The target is a bacterial WGR domain-containing protein.

Target sequence (residues cited without a prefix): MREIVVAAASDGRETRYLLEVVQEADHWVSTLGRFSETGELESGRVAPRFYGTTVEQARRRMISVLENQYEEVRVEG

Starting antibody Fv (heavy chain H: and light chain L:, each numbered sequentially): VH: QITLKESGPTLVKPTQTLTLTCTVSGFSLTEYGVNWIRQPPGKALEWLGVIYLNDFKLYNAAFMSRLTITKDNSKNQVVLTMNNMDPVDTATYYCARDIDDRRSGIFDYWGQGTLVTVSS VL: DIQMTQSPSSLSASVGDRVTITCKASQDIDSILAWYQQKPGKAPKLLIYDASTRATGVPDRFSGSGYGTDFTFTISSLQPEDIATYFCQQYLGFPVTFGQGTKLEIK

A model of the two together, with the target as the first chain:
């Protein structure tokens, strides 16, 4: 599963993230990448990985990280 | 054997800056998040923040304006800096390790804690 | 923030008794809950995570159950060394948050 997540700071600046959830053995793992201001995916992870017993559980934990840091978080498209 | 130990001043005056150091052994700061949690006397634990992979940091919004967490991987140290201390910040301060790199927010190893008293 | 509420606040029981402590989350946290033991003057010790999984080295008299908002921690046969305060903790959302604790004493 791959999603573009847009996070808005309190000043209205937006940052775009790539949220991925992949299967590892008997569980699911979410990772987060960040897009630069020029639209390129930066190398490396910008948050810890989160595991879940379902895709949605792993995804929901990563969304919570962004919701902790930003005023508004939405999925694009 | 995995250990964490908090060090720093035990008495701080109001408005001063608190600096606490967590020294770790038995694991790598490049593979495990280290968190700061405090416990005011007779009250619940409060999570302050974590430092993790790369320069990633996550802070409790209630403390974000005056809280900084940094680390030095070569010294096995994580440093908490908290500005503008107030008597309500009197608490035992712990550093604690995330159980693994996937389940951040569960703490399998804790330091012994250090009581910091904030008073005139 | 997700609030965690424990019940009871304190509890007195005899050696060998079955002890039950409950924890309520202010919103659905699935099974993303841990239980800790804290003895006087000591740091917390992780007992249970993912609602029901015992951490390494934790005796099997300690167990947990629950899903959604209502969670239960059980000591099947209380031992003298189990005198402590017990906390639940959610880690679905940040900041991670703790229950206020249940102080367990032996009669």

All structures and changes in binding are computed rather than measured, each outcome reflecting how a structure prediction model scores the variant's interface.

## Variant 1: CDR-H3 and CDR-L1

The edits H:p.Arg103Val, L:p.Asp30Thr and L:p.Ile32Asn leave predicted binding about level with the starting design, which remains the reference. H:Val103 cannot make the hydrogen bond that arginine offers Tyr51, and only grazes the ring. In the light chain, L:Thr30 gains a hydrogen bond to Gln57, while L:Asn32 gives up isoleucine's close contact with that residue. The gain and losses may cancel.

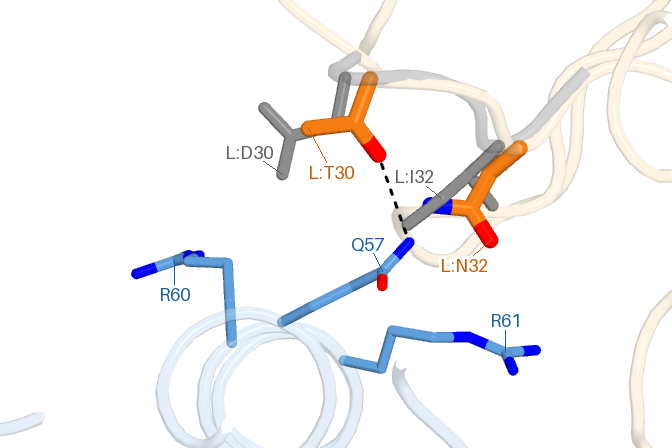
L:p.Ile32Asn and L:p.Asp30Thr near Gln57, Arg60 and Arg61, with old side chains in gray, new ones in orange and target residues in blue. Throughout, dashed lines are the polar contacts of just the one model drawn; only those that persist from model to model count as bonds in the text.

## Variant 2: H:Ser104

With H:p.Ser104Gln alone, the antibody is predicted to bind better, and this variant becomes the reference. The CDR-H3 serine lies against Pro48 and Phe50, its backbone hydrogen-bonded to Arg61. Glutamine keeps the latter two contacts and adds a hydrogen bond to the Arg49 backbone, so its longer reach probably helps. The pose also shifts: H:Arg102 gains a backbone hydrogen bond to Arg61, and H:Arg103 releases Tyr51.

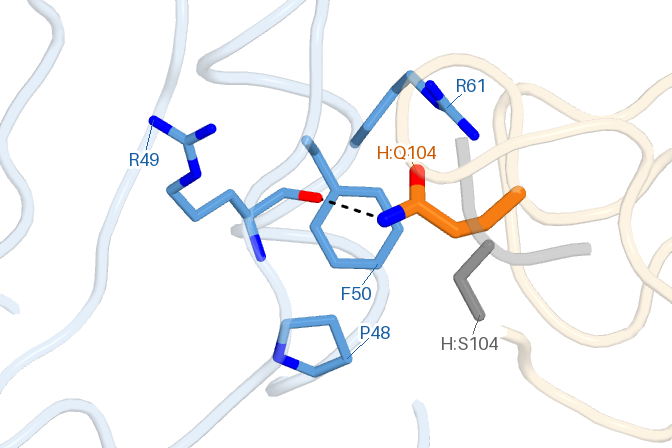
H:p.Ser104Gln beside Pro48, Arg49, Phe50 and Arg61.

## Variant 3: CDR-H3, CDR-L1 and CDR-L3

Combining H:p.Asp101Leu, L:p.Ser31Arg and L:p.Phe94Leu gives a design that is inferior by the score. The first two positions have little contact with the target before or after. L:Phe94, however, rests against Phe50 on a strand and Ser64, Val65 and Asn68 on a helix, whereas leucine retains only the backbone hydrogen bond to Ser64. Losing the ring is the likeliest cause, though it is not isolated here.

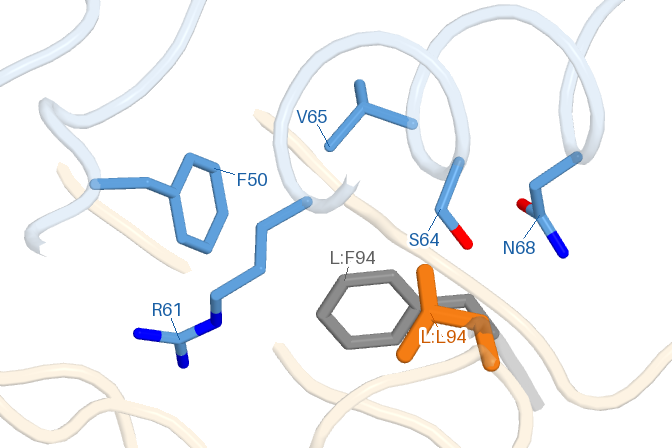
L:p.Phe94Leu with Phe50, Ser64, Val65 and Asn68.

## Variant 4: A branched side chain at L:94

The single edit L:p.Phe94Ile makes binding less likely, by the model. Isoleucine still meets Ser64, Val65 and Asn68, but loses Phe50 and the hydrogen bond to Ser64. Elsewhere, H:Arg102 and L:Ile32 lose contacts with Arg61. Hydrophobicity alone appears insufficient at this position, where a flat ring can span the helix and the strand.

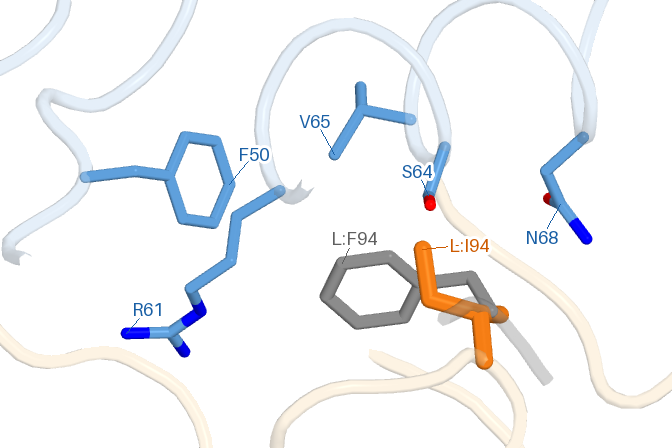
L:p.Phe94Ile among Phe50, Arg61, Ser64, Val65 and Asn68.

## Variant 5: An amide at L:94

L:p.Phe94Asn is predicted to bind worse than the reference. The small polar side chain merely brushes Ser64 and Asn68, abandoning the nonpolar surface of Phe50 and Val65. Salt bridges appear from H:Asp101 to Arg49 and from H:Arg102 to Glu24, but apparently do not compensate for the missing ring.

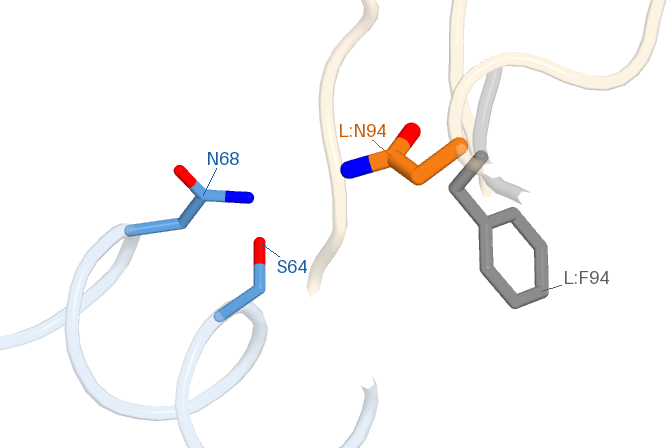
L:p.Phe94Asn near Ser64 and Asn68, with the old binder superposed on the new pose.

## Variant 6: H:Asp101 and CDR-L1

Together, H:p.Asp101Pro, L:p.Asp30Gly and L:p.Ser31Asn are roughly neutral by the score, and the reference stands. H:101 and L:31 stay at the fringe of the interface, while L:Gly30 lacks the side chain that lay against Gln57. Arg61 loses contacts with H:Arg102 and L:Ile32 but gains one with L:Leu92. The edited positions seem tolerant, at least in this combination.

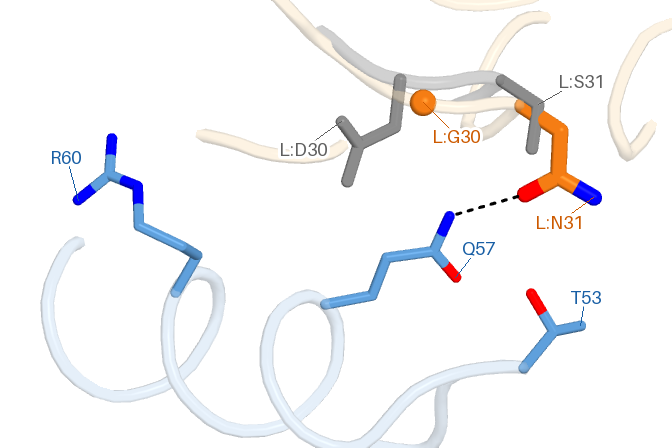
L:p.Asp30Gly and L:p.Ser31Asn beside Thr53, Gln57 and Arg60.

## Variant 7: H:Asn54

The model rates H:p.Asn54Glu more likely to bind, and the edit joins the reference. Asparagine at this CDR-H2 position has no lasting contact in the preceding reference, whereas glutamate forms a salt bridge with Arg45 in a target loop. Its added length and negative charge plausibly suit that arginine. H:Phe56 also trades Val65 for Arg45, and the framework residue H:Ala61 engages Asn68.

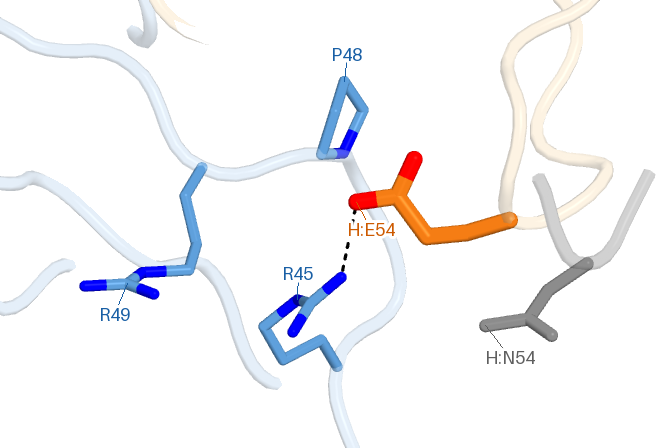
H:p.Asn54Glu with Arg45, Pro48 and Arg49, the old binder overlaid on the new pose.

## Variant 8: CDR-H2 and CDR-L3

A variant carrying H:p.Leu58Asp, H:p.Tyr59Phe and L:p.Phe94Tyr is predicted to bind far worse. H:Asp58 exchanges leucine's packing against Val65 and Gln69 for a hydrogen bond to Asn68, H:Phe59 loses the backbone bond to Asn68, and L:Tyr94 only skims Phe50 and Arg61. The pose moves and the Arg45 salt bridge breaks. A charge beside the nonpolar Val65 may be costly, but the three effects cannot be separated.

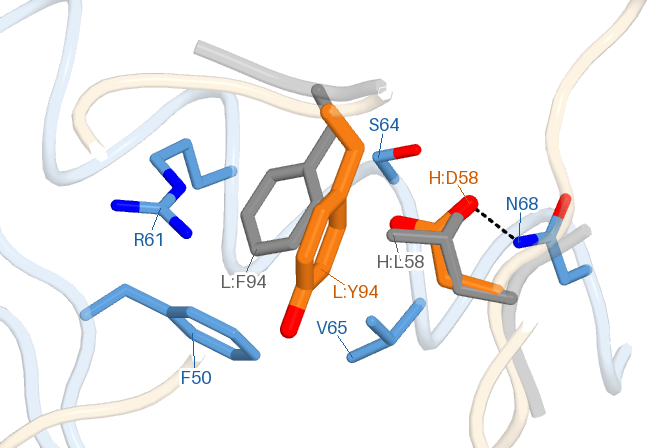
L:p.Phe94Tyr and H:p.Leu58Asp near Phe50, Val65 and Asn68, with the old binder superposed on the new pose.

## Variant 9: CDR-H2 and CDR-H3

H:p.Phe56Trp, H:p.Tyr59Leu and H:p.Arg102Leu yield a design that is far inferior by the score. Tryptophan covers the same stretch as phenylalanine, Arg45 to Pro48, and H:Leu59 keeps the backbone bond to Asn68 while adding one to Gln69. H:Leu102 replaces arginine's packing against Tyr51 with a bond between backbones, and Arg61 loses hydrogen bonds from both H:102 and H:Gln104. These losses may contribute, although the contacts do not fully explain so large a drop.

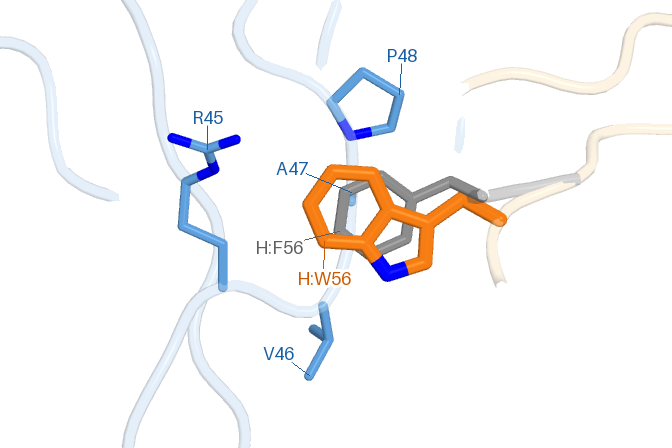
H:p.Phe56Trp along Arg45, Val46, Ala47 and Pro48.

## Variant 10: H:Glu54 and two light-chain sites

Predicted binding worsens with H:p.Glu54Pro, L:p.Asp28Gly and L:p.Phe94Tyr. Proline cannot form the salt bridge to Arg45, and L:Gly28 loses a backbone hydrogen bond to Arg60. Tyrosine this time preserves the contacts of L:Phe94 and adds Asn68. The lost salt bridge is therefore a reasonable suspect, consistent with variant 7.

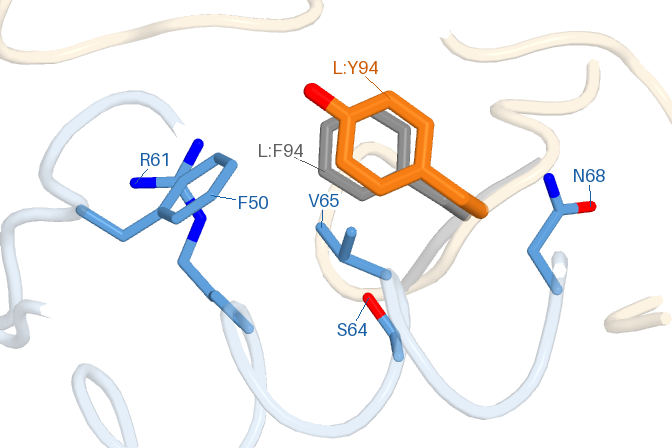
L:p.Phe94Tyr beside Phe50, Ser64, Val65 and Asn68.

## Variant 11: H:Lys57

On its own, H:p.Lys57Tyr makes the antibody far less likely to bind, by the model. Tyrosine settles against Gln69, which lysine scarcely reaches, but the pose changes. H:Leu58 moves from Gln69 to Asn68, and both H:Glu54 and H:Phe56 lose Arg45, which pairs with H:Asp101 instead. One local gain thus seems to unsettle the rest of CDR-H2.

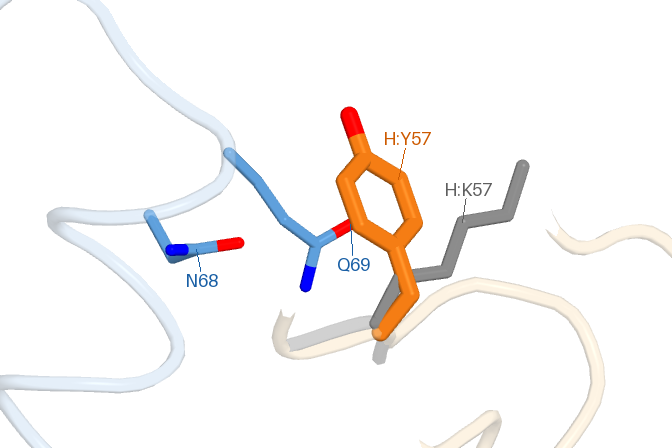
H:p.Lys57Tyr near Asn68 and Gln69, the old binder overlaid on the new pose.

## Variant 12: H:Gln104 and two light-chain sites

The set H:p.Gln104Asn, L:p.Ser31Asn and L:p.Phe94Leu scores as inferior to the reference, still variant 7. H:Asn104 holds most of glutamine's contacts but lacks its side-chain hydrogen bond to Arg61, and L:Asn31 comes only faintly into contact with Gln57. L:Leu94 meets Val65 and Asn68 but misses Phe50. Either the shorter amide or the absent ring could account for the result.

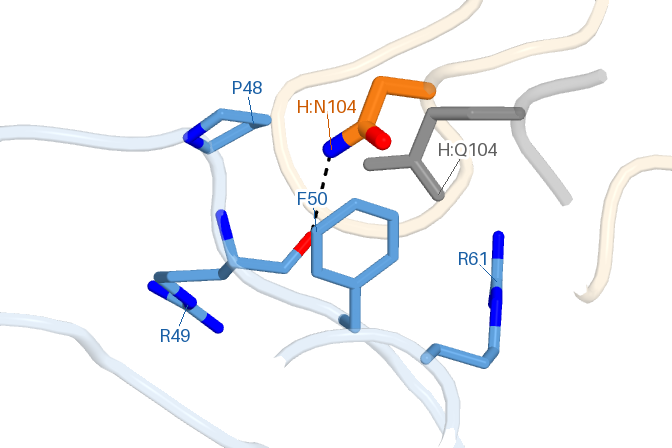
H:p.Gln104Asn with Pro48, Arg49, Phe50 and Arg61.

## Variant 13: The three light-chain loops

With L:p.Ile32Leu, L:p.Ala55His and L:p.Gly93Arg, predicted binding improves, and all three edits pass into the reference. L:Leu32 keeps Gln57 and also reaches Arg61, while L:55 makes no stable contact in either form. Where glycine offered almost no surface, L:Arg93 lies along Arg60 and Ser64 and forms a salt bridge with Glu67. Fuller coverage of the helix may outweigh the nearby positive charge of Arg60, though no single edit can be credited.

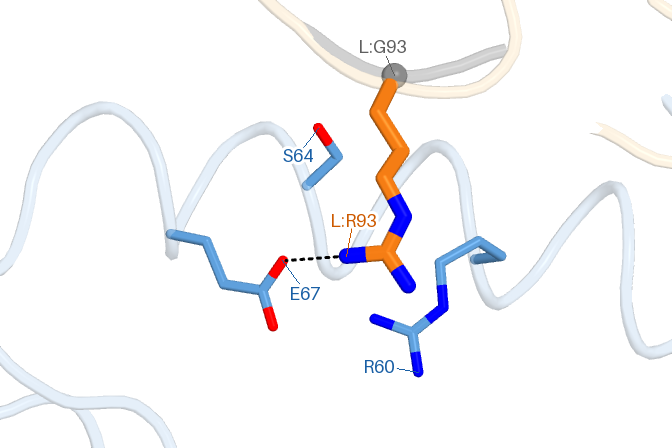
L:p.Gly93Arg beside Arg60, Ser64 and Glu67.

## Variant 14: CDR-H2, CDR-H3 and CDR-L1

Adding H:p.Tyr52Trp, H:p.Arg103His and L:p.Ile29Val produces a design that is superior by the score and becomes the reference. Tyrosine rests on Pro48 alone, whereas the larger indole covers both Pro48 and Phe50. H:103 remains in marginal contact with Arg61, and L:29 has no steady partner on the target. The wider aromatic surface is the most plausible explanation, although it is not tested alone.

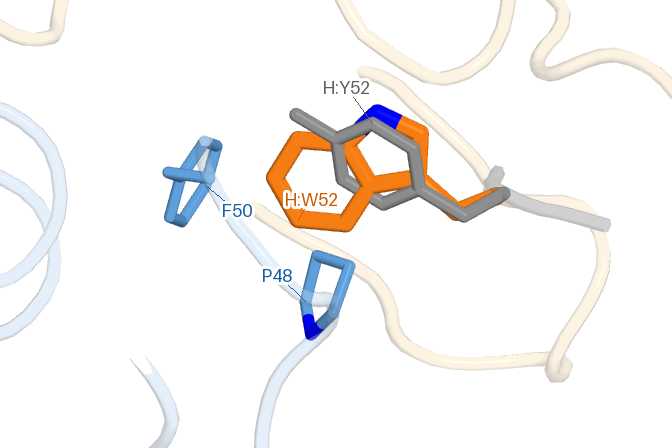
H:p.Tyr52Trp next to Pro48 and Phe50.

## Variant 15: H:Leu58, H:Arg102 and L:Asp30

H:p.Leu58Asn, H:p.Arg102Lys and L:p.Asp30Leu together are predicted to bind far worse. H:Asn58 forms hydrogen bonds to Asn68, Gln69 and the Val65 backbone, but gives up leucine's nonpolar contact with Val65. H:Lys102 still lies against Tyr51, and L:Leu30 touches Gln57 without aspartate's hydrogen bond. As in variant 8, a polar residue at H:58 accompanies a large loss, perhaps because its new bonds do not repay the cost of shedding water. The other edits may share the responsibility.

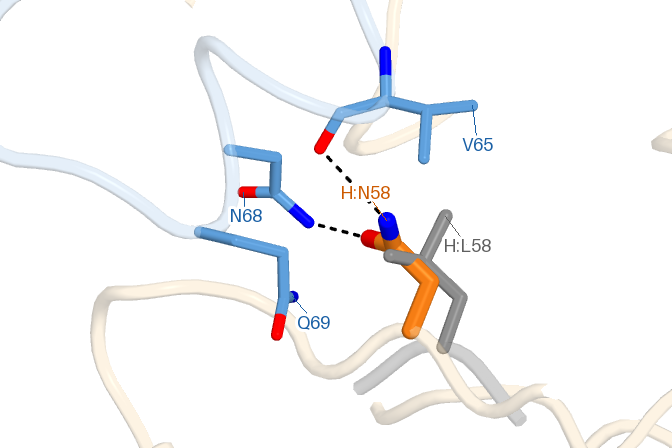
H:p.Leu58Asn with Val65, Asn68 and Gln69.

## Variant 16: Amide length at H:104

In isolation, H:p.Gln104Asn lowers the modelled likelihood of binding. Asparagine keeps the backbone and side-chain hydrogen bonds to Arg61 but loses Phe50 and the Arg49 backbone. In variant 12 it keeps those two and sacrifices a bond to Arg61 instead. Glutamine's extra methylene therefore appears to let it serve both sides at once.

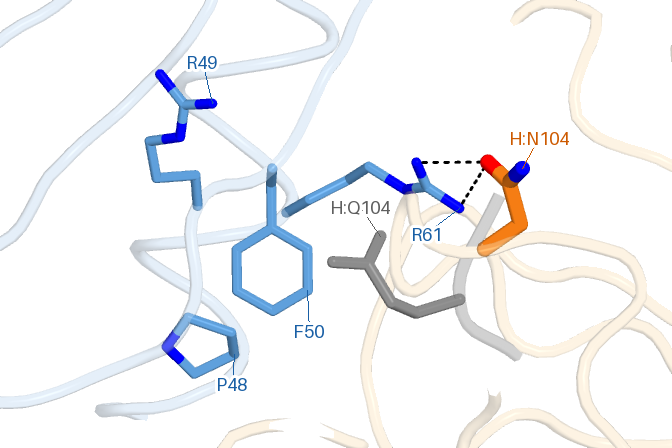
H:p.Gln104Asn among Pro48, Arg49, Phe50 and Arg61.

## What the target favors

The best design overall is variant 14, predicted to bind far better than the start and modelled with a confident interface. It carries H:p.Tyr52Trp, H:p.Asn54Glu, H:p.Arg103His, H:p.Ser104Gln, L:p.Ile29Val, L:p.Ile32Leu, L:p.Ala55His and L:p.Gly93Arg.

Final sequence: VH: QITLKESGPTLVKPTQTLTLTCTVSGFSLTEYGVNWIRQPPGKALEWLGVIWLEDFKLYNAAFMSRLTITKDNSKNQVVLTMNNMDPVDTATYYCARDIDDRHQGIFDYWGQGTLVTVSS VL: DIQMTQSPSSLSASVGDRVTITCKASQDVDSLLAWYQQKPGKAPKLLIYDASTRHTGVPDRFSGSGYGTDFTFTISSLQPEDIATYFCQQYLRFPVTFGQGTKLEIK

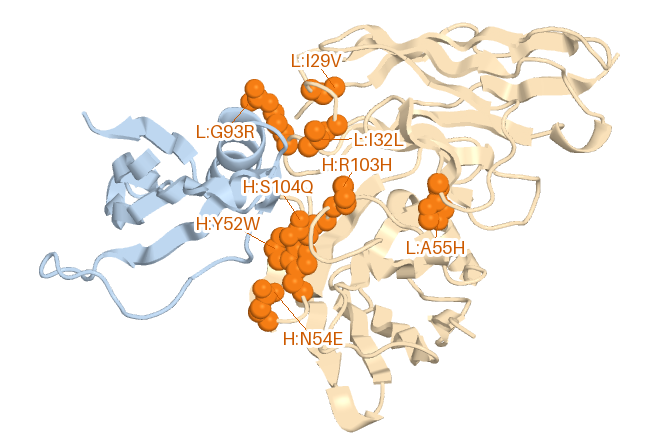
The whole final complex, with the target in pale blue, the binder in pale orange and side chains that differ from the start as orange spheres.

The predictions favor aromatic side chains at H:52 and H:56 over the stretch from Arg45 to Phe50, with glutamate at H:54 to pair with Arg45. They favor glutamine at H:104 to link the Arg49 backbone to Arg61, and phenylalanine at L:94 to bridge Phe50 and Val65. Single edits support the choices at H:54, H:104 and L:94. Along the helix, combined edits suggest leucine at H:58 and L:32 and a long side chain such as arginine at L:93, whose packing persists in the final model although its Glu67 salt bridge does not.

The model disfavors shortening H:Gln104, replacing the ring at L:94 with an aliphatic or small polar group, and placing tyrosine at H:57. Less certainly, it also disfavors polar residues at H:58, even when they add hydrogen bonds.